# Designing a minibinder for a TlpA family protein disulfide reductase

The target is a TlpA family protein disulfide reductase from Bacillales.

Target sequence: MTACGSNTNDKTSKYGFEKTDIQGETIGLSEEKPTLIYFMAAWCPTCVGGEKVFAELHKQYGDKVQLITVDIDPSVDTKEQLKKFQQKYGGNWPHVIDENQEMAKKFQVKQLEEVSLINLKGEQVFRGVNPSLEELQEALANEGVTR

Starting binder: QEYDYEELFERAKRFYRKLRRRLSPKELKEFMEDVKKLSRITDFFELKEYAKELYRKYIGGEGEPIDLEDFRSFNILLAFLVEASYAERLLKDR

The predicted pose of the binder on its target:
């Protein structure tokens, strides 16, 4: 019997998760590329900046990095509101309502505009509040991801 | 179809004008002091709990269903009021 190591996206792993995005697709950490997660709220005016940084990363990196935008305030924001936010400011990557705030708790999110980078080993290798494009490019380069 | 932060800011301004018409001068002063207290909260979940308390105090009633559009507008207003640069713009726009 071959020992199967724990899946880095196992819900019992430190940063593993499984969520249904606002388009109905199941998402979690990728086994093929690092995952960059933006924690925000659609109602939050200052959150537009980080979404635009993600849009630029999407343009620069394409499929070399998995981007995910997570709305951590389901008490105010609906799927429709997050969809409008995505359409106005973002792009074609998964957007998720954190319905039970499971992701916010797991990633120990304390502030809106936090970004986490999770590598292929399931480790958080970057965490920052409202990081610049340059900071995220550097974090990706440190993980061997270049444009 | 035009994006901008100004759309959200205009929504905050409209809600603020509505709130000002509703509150007495004493209530408005109290509201601004409560917003000042809220502005010192950096933990998102602690901030959300306090924002709900402020909503119940100034907008909604205890036990009433929350009007999601009003609650969203209130939170947008609070977000602009706690950021010094935006608060200055909002308060000057009277």
């Amino acid at each position: 019997m071959t020992a199967c190591g724990s899946n880095t996206n196992d819900k019992t792993s430190k940063y593993g998760f499984e969520k249904t995005d606002i388009q109905g697709e199941t998402i979690g950490l990728s086994e093929e590329k690092p995952t960059l997660i933006y924690f925000m709220a659609a109602w939050c005016p200052t959150c537009v900046g980080g979404e635009k940084v993600f849009a630029e990363l999407h343009k620069q990196y394409g499929d070399k990095v998995q981007l995910i935008t997570v709305d951590i305030d389901p008490s105010v924001d609906t799927k429709e509101q997050l969809k409008k936010f995505q359409q106005k400011y973002g792009g074609n990557w998964p957007h998720v309502i954190d319905e039970n705030q499971e992701m916010a708790k797991k990633f120990q999110v304390k502030q809106l505009e936090e970004v986490s980078l999770i590598n292929l080993k399931g480790e958080q290798v970057f965490r920052g509040v409202n990081p610049s494009l340059e900071e995220l490019q550097e974090a990706l380069a440190n993980e061997g991801v270049t444009r | 179809q035009e994006y901008d932060y100004e759309e959200l800011f205009e929504r905050a301004k409209r809600f603020y004008r509505k709130l000002r018409r509703r509150l007495s001068p004493k209530e408005l002063k109290e509201f601004m002091e409560d917003v000042k207290k809220l502005s010192r909260i950096t933990d998102f979940f602690e901030l959300k709990e306090y924002a709900k308390e402020l909503y119940r105090k100034y907008i909604g009633g205890e036990g009433e269903p929350i009007d999601l559009e009003d609650f969203r507008s209130f939170n947008i207003l609070l977000a602009f009021l706690v950021e010094a640069s935006y608060a200055e713009r909002l308060l000057k726009d009277r």

Every structure and change in binding described here is computed, not measured.

1. The first mutant changes binder Phe80 to Val in helix 4, removing a ring that rests on target Pro45. The replacement is predicted to be beneficial and enters the working design. Valine makes no lasting contact, but binder Tyr3 gains contacts with target Gln81 and Lys88, and binder Leu8 with target Trp43. The smaller side chain may let these neighbors settle closer.

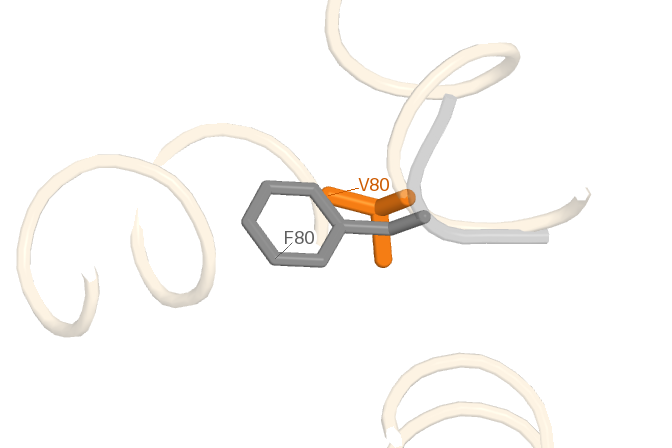
Phe80 to Val, with no target residue near enough to draw; close-ups show old side chains in gray, new ones in orange and target residues in blue. The close-ups each come from a single predicted structure, whose polar contacts are dashed; the text goes by what most predictions agree on, which may be fewer bonds.

2. Binder Asn75, in helix 4 against target Ser75, becomes Val. Computed binding goes down. Valine meets target Trp43 and Val76, but binder Tyr3 loses its hold on target Ala42 and Gln81. A side chain that branches so near the backbone may suit this helix poorly.

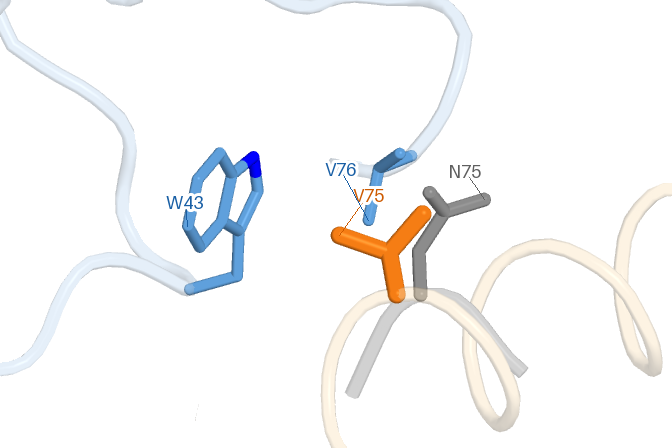
Asn75 to Val, with target Trp43 and Val76.

3. Binder helix 3 receives Phe45 to Tyr and Lys48 to Asn. Phe45 lies against target Gln101, Ala104 and Lys105, while Lys48 forms a salt bridge with target Asp73 and a hydrogen bond with target Ser75. The pair is predicted to be strongly deleterious. No reliable complex emerges; the lost charge pair, the added hydroxyl or both could be responsible.

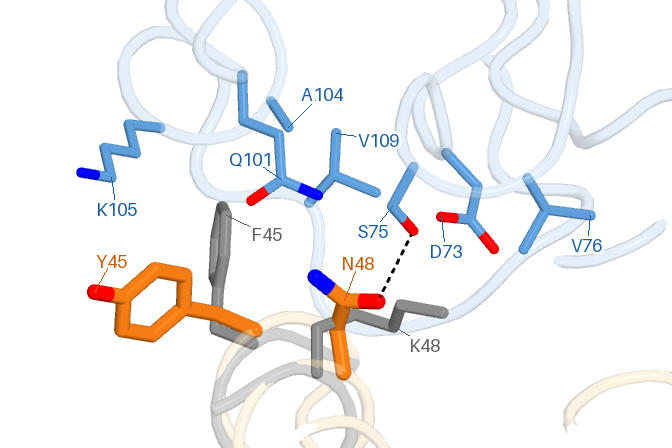
Phe45 to Tyr and Lys48 to Asn, with target residues including Asp73, Ser75 and Gln101.

4. This mutant combines Tyr3 to Phe, in the binder's opening loop, with Phe44 to Glu, in helix 3. Tyr3 hydrogen-bonds to the backbone of target Ala42 and Trp43, and Phe44 nestles against target Ile72, Asp73 and Leu112. The mutant is expected to be a much weaker binder. Its placement is uncertain, plausibly because it loses a bonding hydroxyl and brings an acid to a largely nonpolar patch beside Asp73.

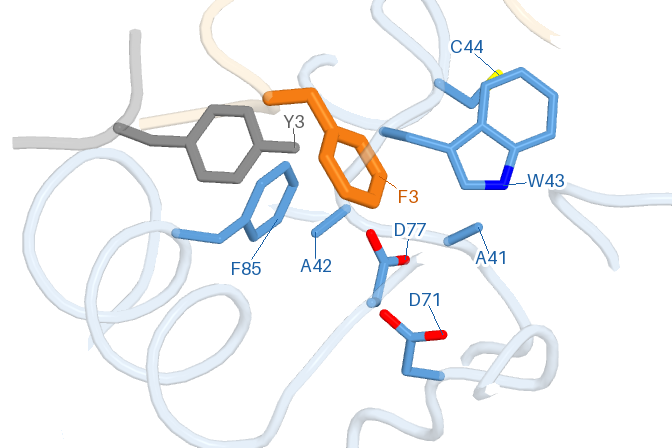
Tyr3 to Phe, with target residues including Ala42, Trp43 and Phe85.

5. Binder Tyr5 to Gln accompanies Phe44 to Tyr. Tyr5, in the opening loop, hydrogen-bonds to the backbone of target Ala42 and Cys44 and covers target Pro45 and Val48; Phe44 occupies the target's Ile72 and Leu112 patch. The replacements are predicted to weaken binding greatly. No trustworthy arrangement is found. Glutamine lacks a ring's broad face, and the new hydroxyl at 44 may be hard to bury.

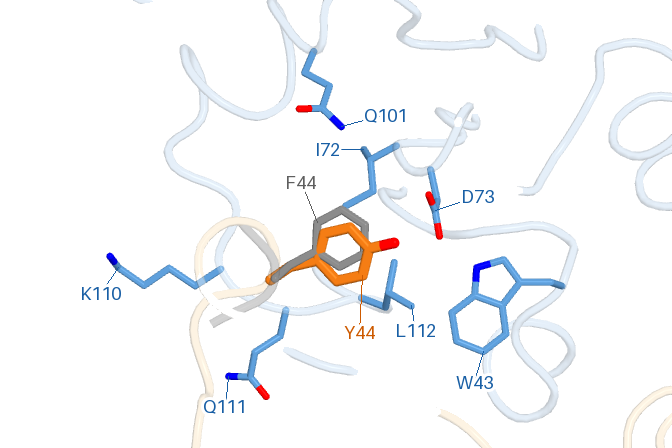
Phe44 to Tyr, with target residues including Ile72, Asp73 and Leu112.

6. Binder Arg72, in helix 4, hydrogen-bonds to the backbone of target Pro74 and Val76 and leans on Val76. Changing Arg72 to Asn is predicted to be harmful. Asparagine bonds to the backbone of target Ser75 and Val76, but binder Tyr3 loses hydrogen bonds to target Ala42 and Lys88. Arginine's reach may help keep the binder aligned.

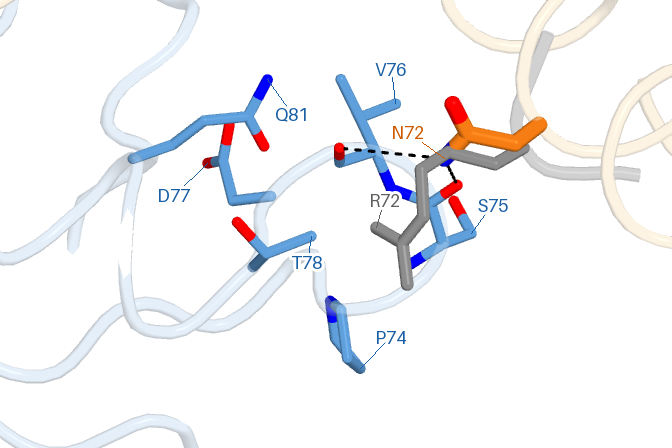
Arg72 to Asn, with target residues including Pro74, Ser75 and Val76.

7. Binder Phe44 to Met is tested alone. Besides touching target Ile72, Asp73 and Leu112, Phe44 shares a backbone hydrogen bond with target Lys110. Computed binding falls sharply. The mutant cannot be placed with confidence, suggesting that a flexible hydrophobic chain is no substitute for the flat, rigid ring.

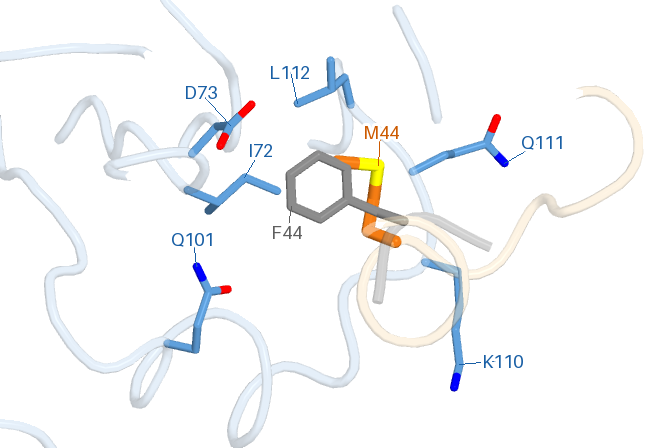
Phe44 to Met, with target residues including Ile72, Lys110 and Leu112.

8. Binder Phe45 to Leu and Arg72 to Glu alter the contacts with target Gln101 and Val76, respectively. Together they are predicted to be very harmful. No dependable complex results. Leucine offers less surface, and glutamate would put a negative charge near target Asp77, but their effects cannot be separated.

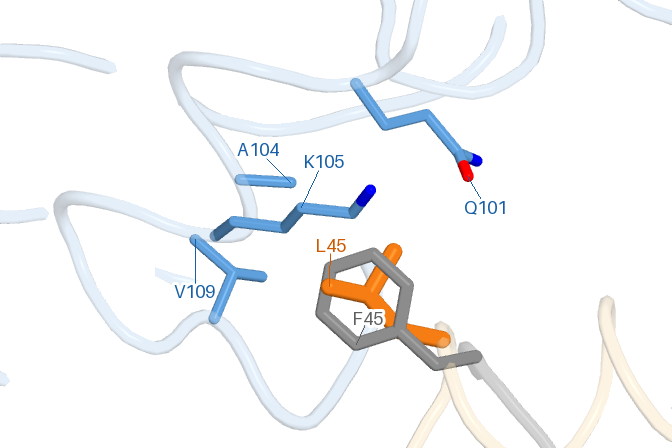
Phe45 to Leu, with target Gln101, Ala104, Lys105 and Val109.

9. Two binder loop positions change: Tyr5 to Glu and Asp43 to Glu. Tyr5 covers target Pro45 and Val48, and Asp43 forms a salt bridge with target Lys110. The mutant is expected to be a far weaker binder. Glu5 finds no stable partner, Glu43 only grazes Lys110, and binder Tyr3 loses several contacts. Losing the ring on a nonpolar surface is a plausible cause, though the salt bridge goes too.

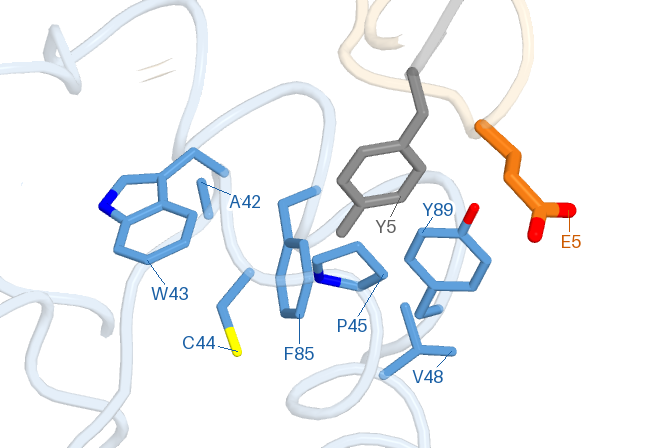
Tyr5 to Glu, with target residues including Trp43, Pro45 and Val48.

10. Binder Tyr3 to Phe is now paired with Phe45 to Gly. Tyr3 bonds to the target backbone at Ala42 and Trp43, while Phe45 rests on target Gln101, Ala104 and Lys105. The combination is predicted to be highly deleterious. The binder has no well-defined position. Besides the missing hydroxyl at 3, glycine removes a packing surface and may loosen helix 3.

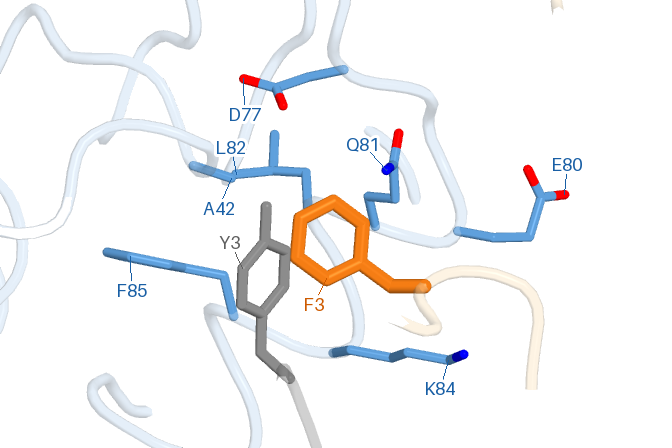
Tyr3 to Phe, with target residues including Ala42, Gln81 and Phe85.

11. Binder Lys48 to Asn comes with Phe71 to Pro in helix 4. Lys48 pairs with target Asp73, whereas Phe71 only brushes target Ser75. Computed binding drops steeply. No convincing complex forms. The lost salt bridge may be to blame, though proline could also distort the helix.

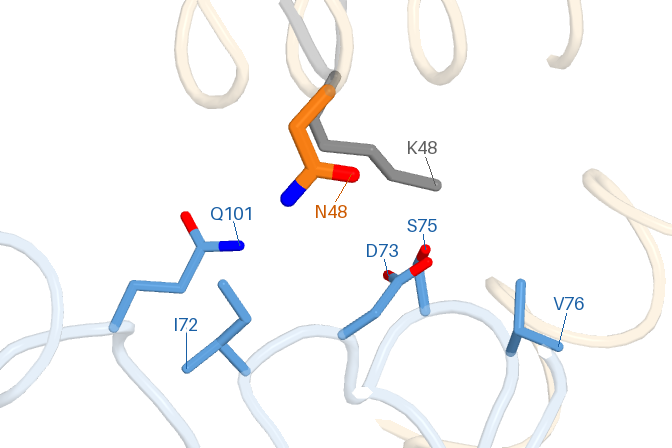
Lys48 to Asn, with target residues including Asp73 and Ser75.

12. This mutant carries binder Thr42 to Lys and Asn75 to Leu. Thr42, in a loop, skims target Lys110 and Gln111; Asn75 touches target Ser75. The pair is predicted to strengthen binding, and both join the working design. Lys42 remains peripheral, while Leu75 lies against target Trp43 and Val76. The binder shifts: its Glu7 pairs with target Lys88, Leu8 meets target Pro45 and Phe71 meets target Val76, while Tyr3 leaves target Ala42 and Gln81. Leucine is longer than valine and better suited to helices, which may explain the contrast with mutant 2, although Lys42 could contribute.

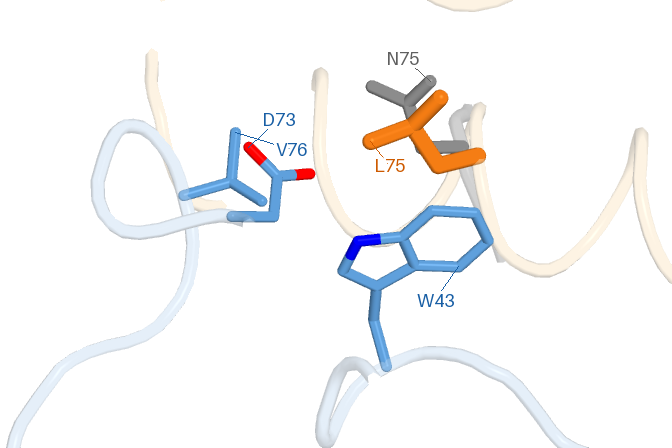
Asn75 to Leu, with target Trp43, Asp73 and Val76.

13. Binder Tyr5 to Phe is combined with Glu7 to Lys in helix 1. Tyr5 sits on target Pro45 and Val48, and Glu7 forms salt bridges with target Lys84 and Lys88. The changes are predicted to weaken binding severely. Phe5 keeps no steady contact, and Lys7 lies near the like charge of Lys88. Repulsion may push this end of the binder away.

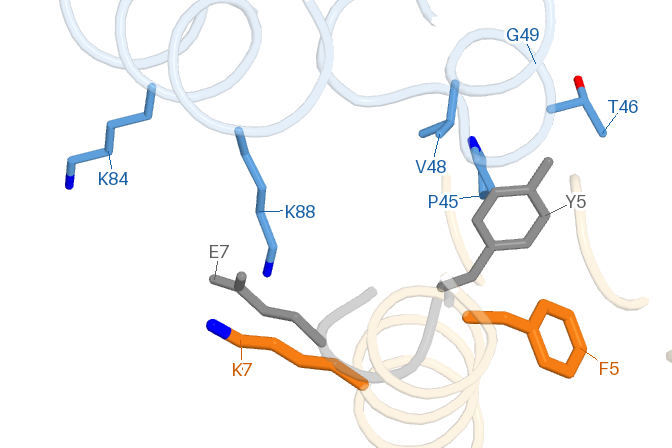
Tyr5 to Phe and Glu7 to Lys, with target residues including Pro45, Val48, Lys84 and Lys88.

14. Binder helix 1 receives Glu7 to Asp and Arg11 to Thr. Glu7 pairs with target Lys84 and Lys88; Arg11 has no persistent partner. The mutant is predicted to be beneficial and becomes the working design. Asp7 packs against Lys88 and retains that salt bridge, Thr11 stays free, and binder Tyr86 gains contact with target Pro45. The shorter acid may fit more snugly, but neither replacement is tested alone.

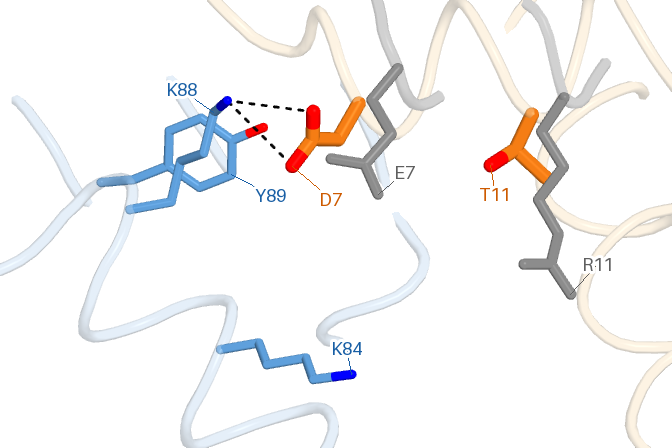
Glu7 to Asp and Arg11 to Thr, with target Lys84, Lys88 and Tyr89.

15. Binder Asp7 to Lys accompanies Tyr86 to Asp in helix 5. Asp7 pairs with target Lys88, and Tyr86 lies on target Pro45 and Thr46. Computed binding goes down markedly. Lys7 again faces Lys88, Asp86 makes no lasting contact, and binder Glu83 leaves Thr46. Repulsion and lost packing probably both count.

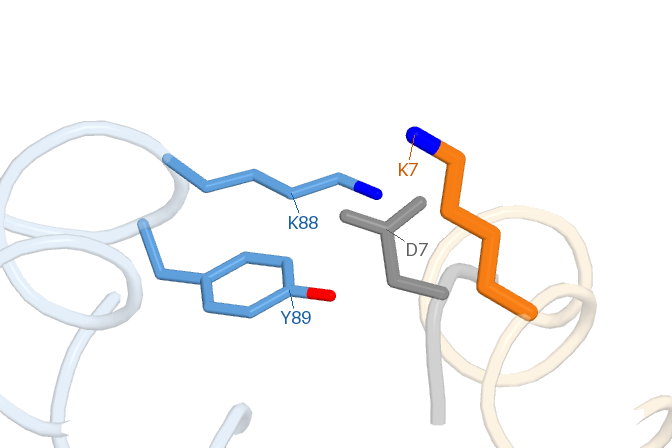
Asp7 to Lys, with target Lys88 and Tyr89.

16. Binder Lys42 to Glu and Asp43 to Ala alter loop residues that only graze target Lys110 and, for Lys42, Gln111. The pair is predicted to be strongly deleterious. The new residues remain just as marginal, while binder Tyr86 loses target Pro45 and Thr46. The local contacts do not explain so large an effect.

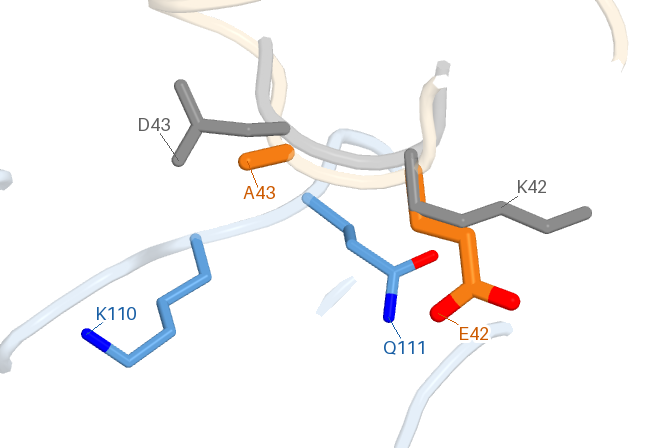
Lys42 to Glu and Asp43 to Ala, with target Lys110 and Gln111.

The best design is mutant 14, which is expected to be a much stronger binder than the starting sequence. It carries Glu7 to Asp, Arg11 to Thr, Thr42 to Lys, Asn75 to Leu and Phe80 to Val, and its interface is modelled with confidence.

Final binder: QEYDYEDLFETAKRFYRKLRRRLSPKELKEFMEDVKKLSRIKDFFELKEYAKELYRKYIGGEGEPIDLEDFRSFLILLAVLVEASYAERLLKDR

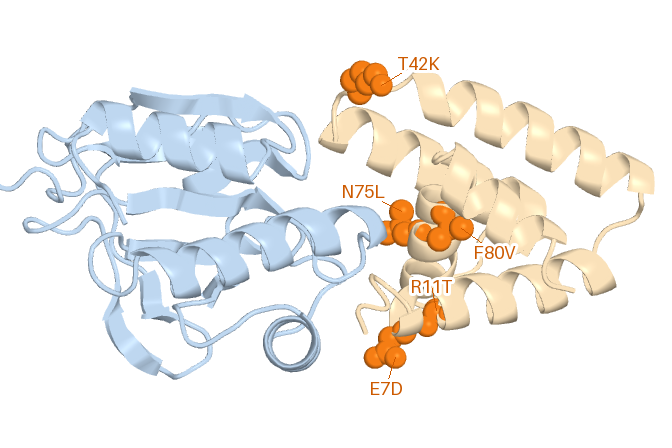
The final complex, with the target pale blue, the binder pale orange and side chains that differ from the start as orange spheres.

The predictions favor nonpolar cover for target Trp43, Pro45, Val48 and Val76, supplied by binder Tyr5, Leu8, Phe71, Leu75, Ile76, Ala79 and Tyr86. They favor phenylalanine at binder position 44, against target Ile72 and Leu112, and valine over phenylalanine at 80. Phe45, beside target Gln101, also seems worth keeping, although it is changed only in pairs. Complementary charges complete the modelled interface: binder Asp4 and Asp7 face target Lys52 and Lys88, while binder Lys48 and the long Arg72 face target Asp73 and Asp77.

The predictions argue against methionine at binder position 44, asparagine at 72 and valine at 75. With less certainty, because the replacements come in pairs, they also disfavor a positive charge at 7, loss of Lys48 and removal of the rings at 5 and 86. Even the lightly contacting loop at 42 and 43 calls for caution.